The target was BP74 N-terminal domain-containing protein.

Target sequence: MSIKKHLTKMLAAPLAFCAATASSAEVAYFEFTDVKPEQTFVIQLTDKAKIQQARDILANGQADFYHVMGYVTPSPAPYNPRWQYHLDTDTISFFEFAIEVCDASMQYVQEHLDEVGGAFLPGNIWCPWSSKLVREVGVPTQE

Starting minibinder sequence: QNKAQMYEMMQKLFEAYIEALEAELKNGGPPPPPPPFDPGKSPEERLEEAKKMKEMFKKMEKEQQ

In silico complex, binder last:
């Protein structure tokens, strides 16, 4: 007796989902203050290591030691609606030295935005020594 | 690692500041002082200090490698 089994070859069409997991994996937002705790500034971070660093600073109570710096773009960002400028996401770093050349208040920078990148905030680099991370926030509203 | 990026940014800060100071000195006007204002230093003193700060951050970056 011959064993006859018809092997039904199922053509598995590859579901080529180029399901791009290459959508930016994480975007996180943090607030910092300066001398006046009611004045808040929002930063966007997209680098996983920098997001974790910001979370560690907050979790370990280290906001008096590590301060926020980055490059100023003199235009508003949707997530930073209180200010007419923002910090470039990819340039944001945390620093632990007082440097007078790049130190200015949020208000002073806004009042002198047309001067940024000359002798005031050379290279568009801003390092507010009084900056203090205060919280991680959700997607900021654009009121 | 993150310190190396920060020291590199500080080098770029002082490189840009040196260029701004040199341009203003060449054109015959004193550069505006950076905030916070420091009226006790001449533009030439600020330039010399900026060069020293750039070199310091360059050394600190190499020490992180």
């Amino acid at each position: 007796m011959s064993i006859k089994k018809h092997l039904t070859k199922m053509l598995a069409a590859p579901l080529a989902f180029c399901a791009a997991t290459a959508s930016s994996a994480e975007v996180a937002y943090f607030e910092f203050t300066d001398v006046k705790p009611e004045q808040t500034f929002v930063i966007q971070l997209t680098d996983k290591a920098k997001i974790q660093q910001a979370r560690d600073i907050l979790a370990n109570g280290q906001a008096d030691f590590y301060h926020v710096m980055g490059y100023v773009t003199p235009s508003p960002a949707p997530y930073n609606p209180r200010w007419q400028y923002h910090l470039d996401t990819d340039t944001i770093s945390f620093f632990e030295f007082a440097i007078e050349v790049c130190d200015a208040s949020m208000q002073y920078v806004q009042e002198h935005l047309d001067e940024v990148g000359g002798a005031f905030l050379p290279g568009n680099i801003w390092c507010p020594w009084s900056s203090k991370l205060v919280r991680e926030v959700g997607v900021p509203t654009q009121e | 690692q993150n310190k190396a990026q920060m020291y590199e940014m500080m080098q770029k800060l002082f490189e840009a500041y040196i260029e701004a100071l040199e341009a203003e000195l060449k054109n015959g006007g004193p550069p505006p002082p950076p905030p916070p204002f420091d009226p006790g230093k001449s533009p030439e003193e600020r330039l010399e200090e900026a060069k020293k700060m750039k070199e310091m951050f360059k050394k600190m970056e190499k020490e992180q490698q």

All structures and outcomes here were computed by a prediction model rather than measured, so real binding may differ.

The first mutant, L13T/A16L, was far inferior to the starting design by the score. In the binder's first helix, Leu13 had rested against the target's Val101, Cys102, Pro122 and Ile125, and Ala16 against Pro122. The mutant could not be placed reliably on the target. Threonine may have underfilled a hydrophobic patch, or leucine crowded the proline.

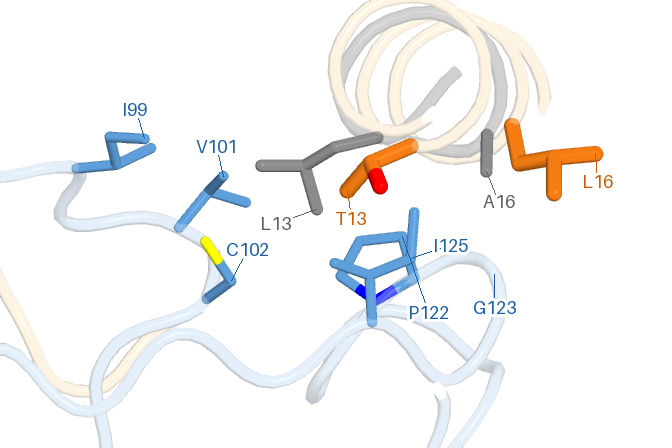
L13T/A16L near the target's Val101, Cys102, Pro122 and Ile125, with old side chains gray, new ones orange and target residues blue. Throughout, dashed lines are the polar contacts of just the one model drawn; the description keeps to bonds found in a majority of the models.

Q5Y/A16E brought a large predicted loss. The binder's Gln5, also in the first helix, had only grazed the target's Lys50, Asp90 and Ser93, and the mutant had no dependable binding mode. A charged glutamate would plausibly sit badly against the target's Pro122, although the bulky tyrosine could also have contributed.

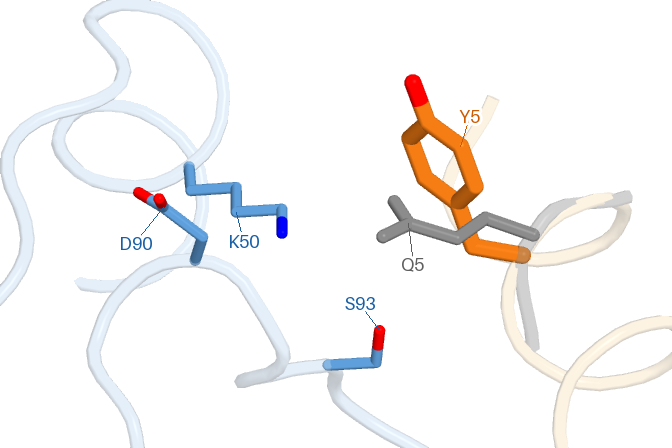
Q5Y laid onto the earlier pose, beside the target's Lys50, Asp90 and Ser93.

P35I was predicted to be tolerated, with no real change, and the starting design remained the incumbent. Neither proline nor isoleucine at this position in the binder's loop touched the target consistently. A new contact between the binder's Met10 and the target's Phe97 brought no evident benefit.

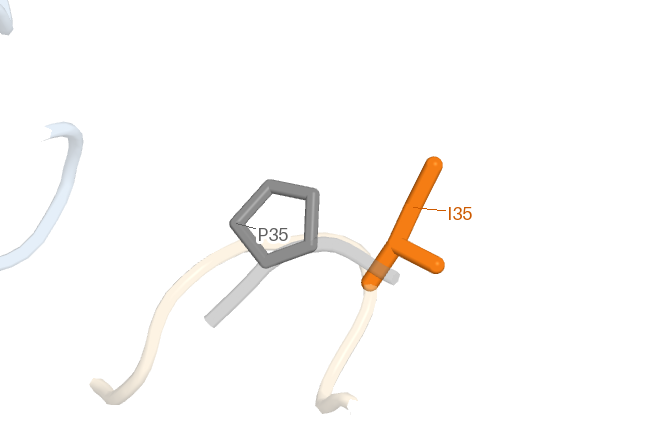
P35I in the binder's loop, with no target residue close enough to be drawn.

With F57R, the modelled interaction got much weaker. Phe57, in the binder's second helix, had leaned on the target's Ile99, and the arginine mutant found no convincing position on the target. Putting a charge in place of an aromatic ring probably disrupted this hydrophobic edge of the interface.

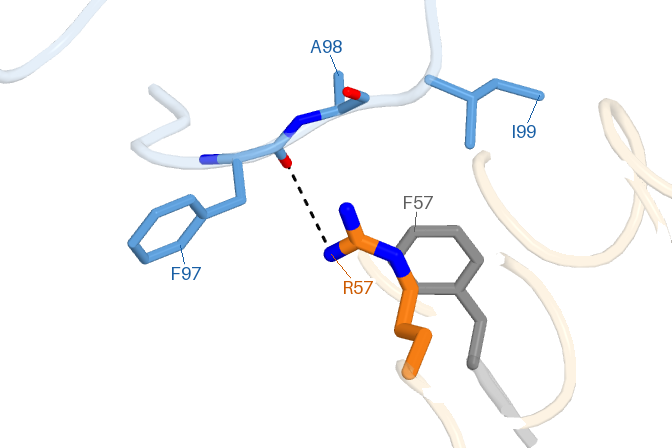
F57R next to the target's Phe97, Ala98 and Ile99.

P33T/P35Y was computed to be favorable and became the incumbent. Neither loop proline had made a lasting target contact. The binder's Thr33 now hydrogen-bonded, backbone to backbone, with the target's Ala119 and Leu121 and lay against Phe120, while Tyr35 only brushed Glu100 and Val101. Unlike proline, threonine has a backbone NH to donate, which may have helped the loop attach. The binder's Pro30, Pro34 and Ala20 also gained contacts, though Leu13 and Tyr17 left the target's Pro122.

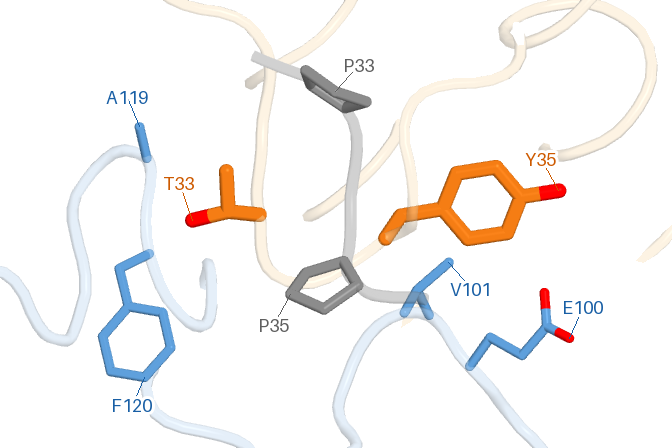
P33T/P35Y near the target's Glu100, Val101, Ala119 and Phe120.

K12R/F57L was predicted to be severely damaging. The binder's Lys12, in the first helix, had skimmed the target's Tyr71 and Ile125, and arginine skimmed only Tyr71. Leu57 still met the target's Phe97, as Phe57 had in the incumbent. Elsewhere the binder's Met6 and Ala20 lost contacts while Gln5 and Tyr17 gained them, shifts that did not readily explain so large a loss.

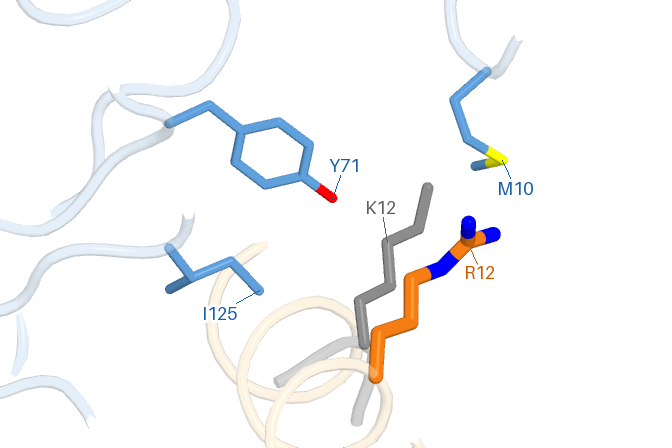
K12R beside the target's Tyr71 and Ile125.

A16D alone produced a large predicted loss. The binder's Ala16 had fitted against the target's Pro122, and with aspartate there the complex could not be modelled reliably. The likely cause was a larger, charged group pressed against a nonpolar ring that could not replace its lost water.

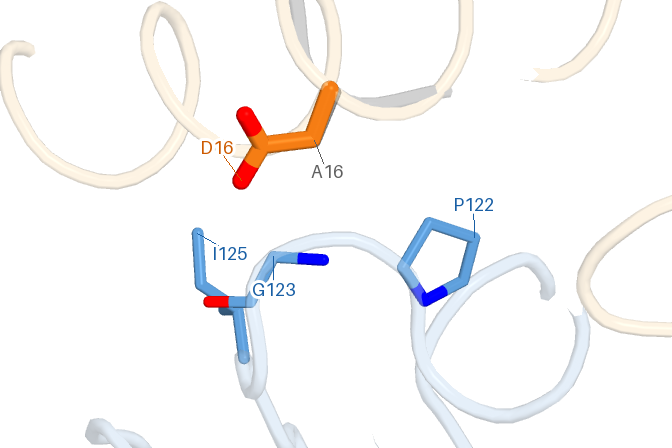
A16D laid onto the earlier pose, facing the target's Pro122, Gly123 and Ile125.

N2E/M6Q/L13H/A16L fell far below the incumbent by the score. Along the binder's first helix, Asn2 had hydrogen-bonded to the target's Gln53, Met6 had covered Ser93, Phe95 and Phe97, and Leu13 and Ala16 had held the patch around Val101 and Pro122. No trustworthy arrangement emerged for the mutant. Glutamine and histidine made a hydrophobic face more polar, but no single mutation could be blamed.

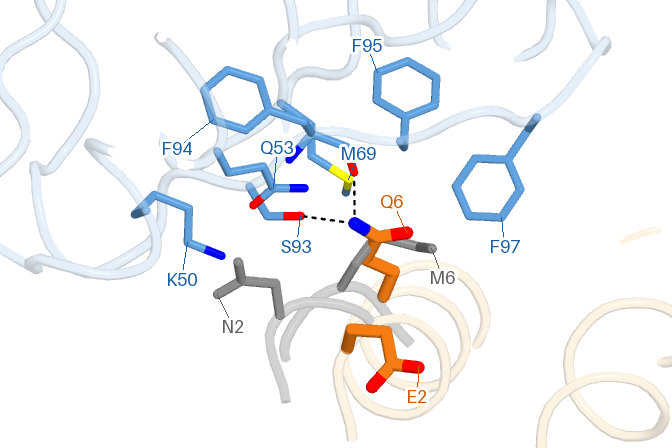
N2E and M6Q near the target's Lys50, Gln53, Phe95 and Phe97.

M10F strengthened the modelled interaction and was carried forward. Midway along the binder's first helix, Met10 had touched the target's Met69, Phe95 and Ile99. Phenylalanine kept these and also reached Phe97, Cys102 and Cys127, suggesting that its broad, rigid ring filled the hydrophobic pocket more completely. The binder's Leu13 and Tyr17 returned to the target's Pro122, while Met6, Ala20 and Pro30 gave up peripheral contacts.

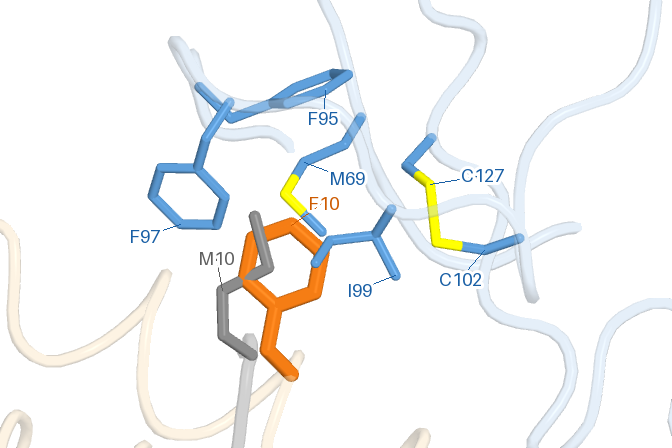
M10F among the target's Met69, Phe95, Phe97, Ile99, Cys102 and Cys127.

K12R/F14K was computed to be highly unfavorable. Phe14, in the binder's first helix, had covered the target's Ile99 and Val101, whereas Lys12 had been marginal. The mutant had no well-defined placement. Lysine seemed a poor partner for those aliphatic side chains, but K12R had now appeared in both this and an earlier large loss and could not be cleared.

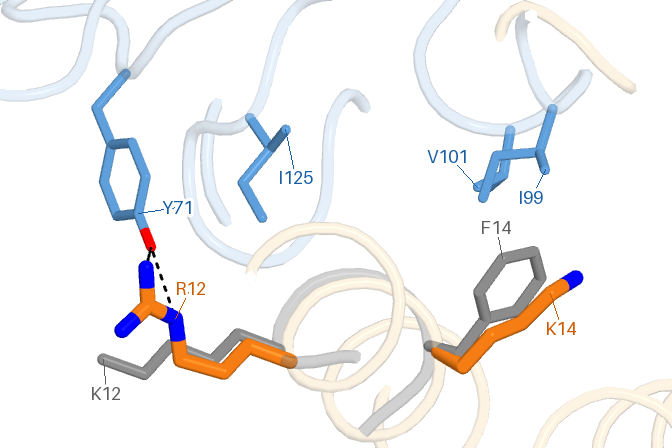
K12R/F14K near the target's Tyr71, Ile99, Val101 and Ile125.

A16G gave a predicted loss, though a milder one than A16D. Lacking a methyl group, the binder's Gly16 scarcely reached the target's Pro122. The binder's Tyr7 also lost the target's Phe97, and Phe10 lost Cys127, despite added contacts from Met6 and Met9. Alanine seemed the right size here, and it also supports a helix better than glycine.

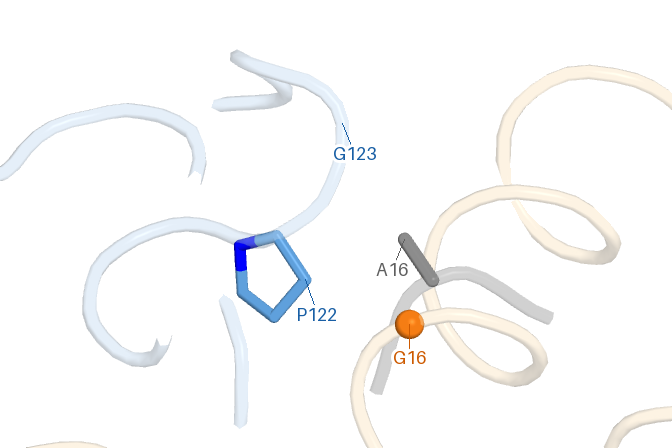
A16G opposite the target's Pro122 and Gly123.

For Q5W/A16L/Y17F/F57V, the modelled interaction was far weaker. The binder's Gln5 had hydrogen-bonded to the target's Lys50 and the backbone of Asp90. Ala16 and Tyr17 had shared the target's Pro122, with Tyr17 also on Val101, and Phe57 had covered Phe97 and Ile99. The mutant could not be docked with confidence. Its mutations were not separable, although every replacement of Ala16 had accompanied a loss.

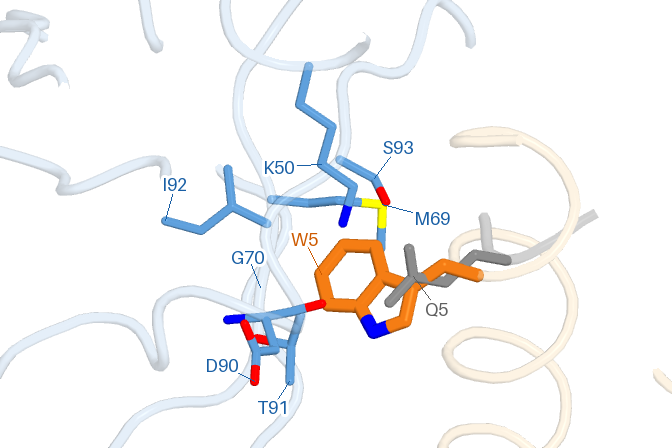
Q5W laid onto the earlier pose, near the target's Lys50, Asp90, Thr91 and Ser93.

Y35P, which restored the original proline, was level with the incumbent by the score and was not kept. The binder's Tyr35 had by then settled against the target's Ala104, and proline made no consistent contact. The tyrosine thus appeared dispensable, pointing to P33T as the likelier source of the earlier loop gain.

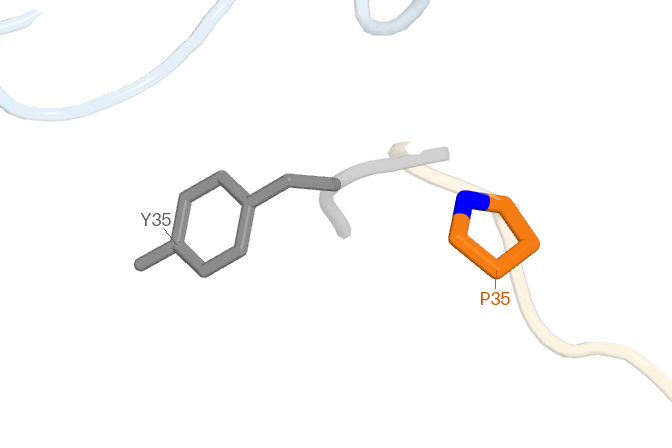
Y35P in the binder's loop, with no target residue near enough to show.

F14Y/A23K/D38G/K62E was predicted to be neutral, so the incumbent stood. The binder's Tyr14 covered the target's Ile99 and Val101 just as phenylalanine had, consistent with the ring being what mattered. Helical positions 23 and 62 stayed clear of the target. Removing the binder's loop residue Asp38 from near the target's like-charged Glu100 gave no net benefit in this combination.

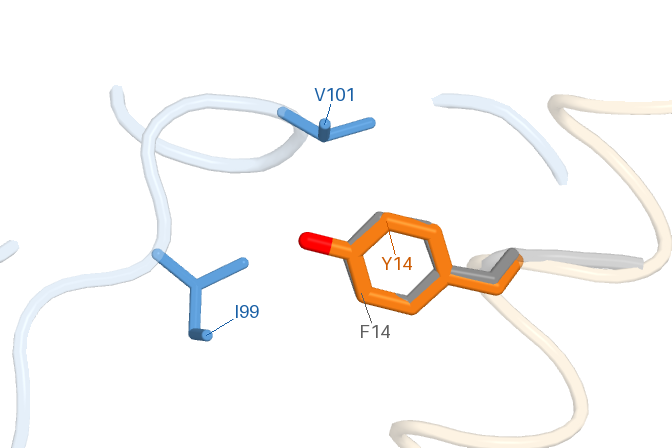
F14Y against the target's Ile99 and Val101.

Y35S left the modelled interaction essentially unchanged and was not adopted. The binder's Ser35 gave up tyrosine's contact with the target's Ala104 and only grazed Glu100, again suggesting that this loop position contributed little.

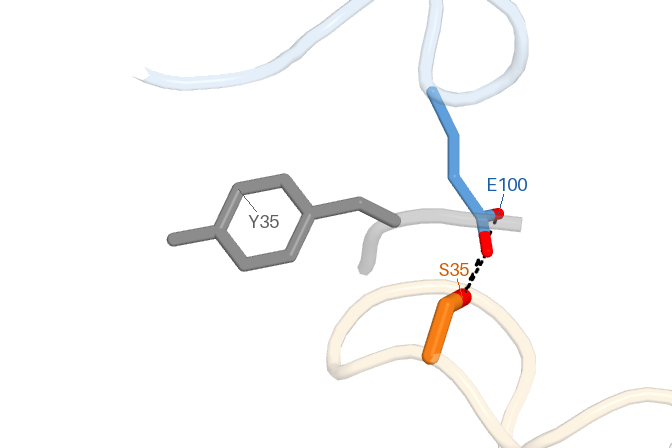
Y35S near the target's Glu100.

M9L/F14Q/P32L/Y35E led to a large predicted loss. In the binder's first helix, Met9 had spanned the target's Met69, Gly70, Tyr71 and Thr91, but leucine met only Ile125, and Gln14 hardly touched Ile99 and Val101. In the loop, Leu32 kept proline's contact with the target's Ala119, while Glu35 traded Ala104 for a hydrogen bond to the Ser105 backbone. The binder shifted, and its Gln5 lost its hydrogen bonds. New loop contacts apparently could not make up for poorer helix packing.

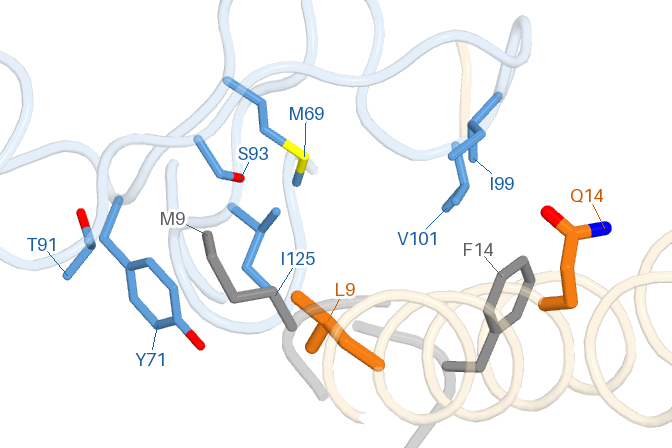
M9L and F14Q near the target's Met69, Tyr71, Thr91, Ile99, Val101 and Ile125.

N2L/Q5E/A20V/D38G was predicted to be advantageous and replaced the incumbent. The binder's Asn2 had no longer held a steady contact, whereas Leu2 nestled against the target's helical Ala49, Lys50 and Gln53. Glu5 exchanged glutamine's hydrogen bonds for a salt bridge with the target's Lys50, and Val20 sat on Ala119, which alanine had barely reached. Gly38 removed the binder's negative charge near the target's Glu100. Better packing at both ends of the helix and better charge matching may each have helped, but no mutation was tested alone.

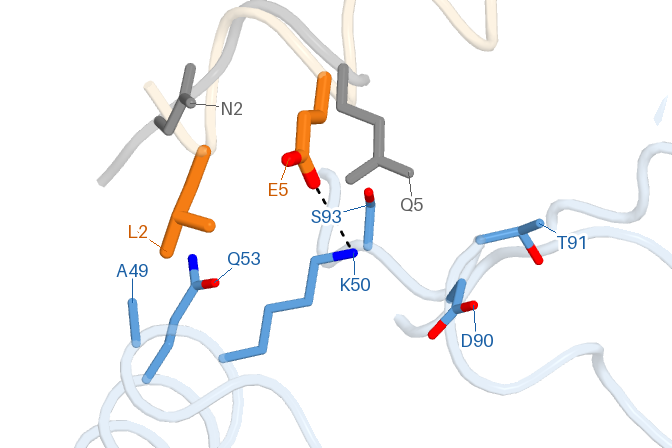
N2L and Q5E beside the target's Ala49, Lys50 and Gln53.

This mutant was the best design overall, far superior to the start by the score and with a confidently predicted interface. It carried N2L/Q5E/M10F/A20V/P33T/P35Y/D38G.

Final sequence: QLKAEMYEMFQKLFEAYIEVLEAELKNGGPPPTPYPFGPGKSPEERLEEAKKMKEMFKKMEKEQQ

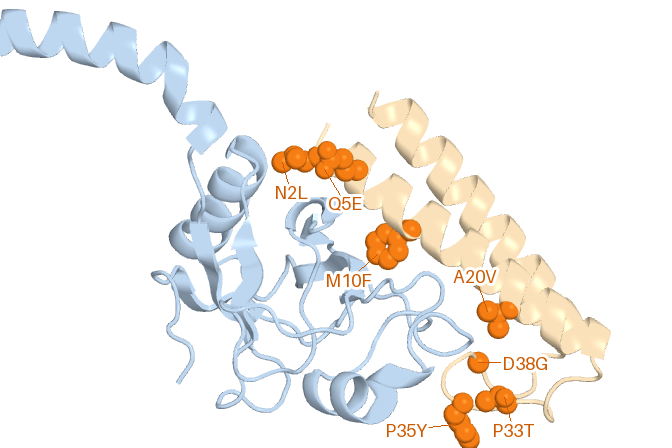
The final complex, with the target pale blue, the binder pale orange and side chains that differ from the start as orange spheres.

The predictions favored a binder whose first helix laid a hydrophobic face across the target's Met69, Phe95, Phe97, Ile99, Val101 and Pro122. At its center they preferred phenylalanine at binder position 10, an improvement shown by a single mutation. Around it, the best design kept Met6, Tyr7, Met9, Leu13 and Tyr17, an aromatic ring at 14, and Phe57 from the second helix. Position 16 appeared to need the small methyl group of alanine.

At the rim, the favored combination had leucine at binder position 2, valine at 20, and salt bridges from Lys3 and Glu5 to the target's Glu96 and Lys50. Threonine at 33 probably helped, although its contacts were not evident in the final model, and position 35 was permissive. The predictions argued against charge at 16 or 57, against enlarging or removing the side chain at 16 and, less directly, against polar replacements at 6, 13 and 14.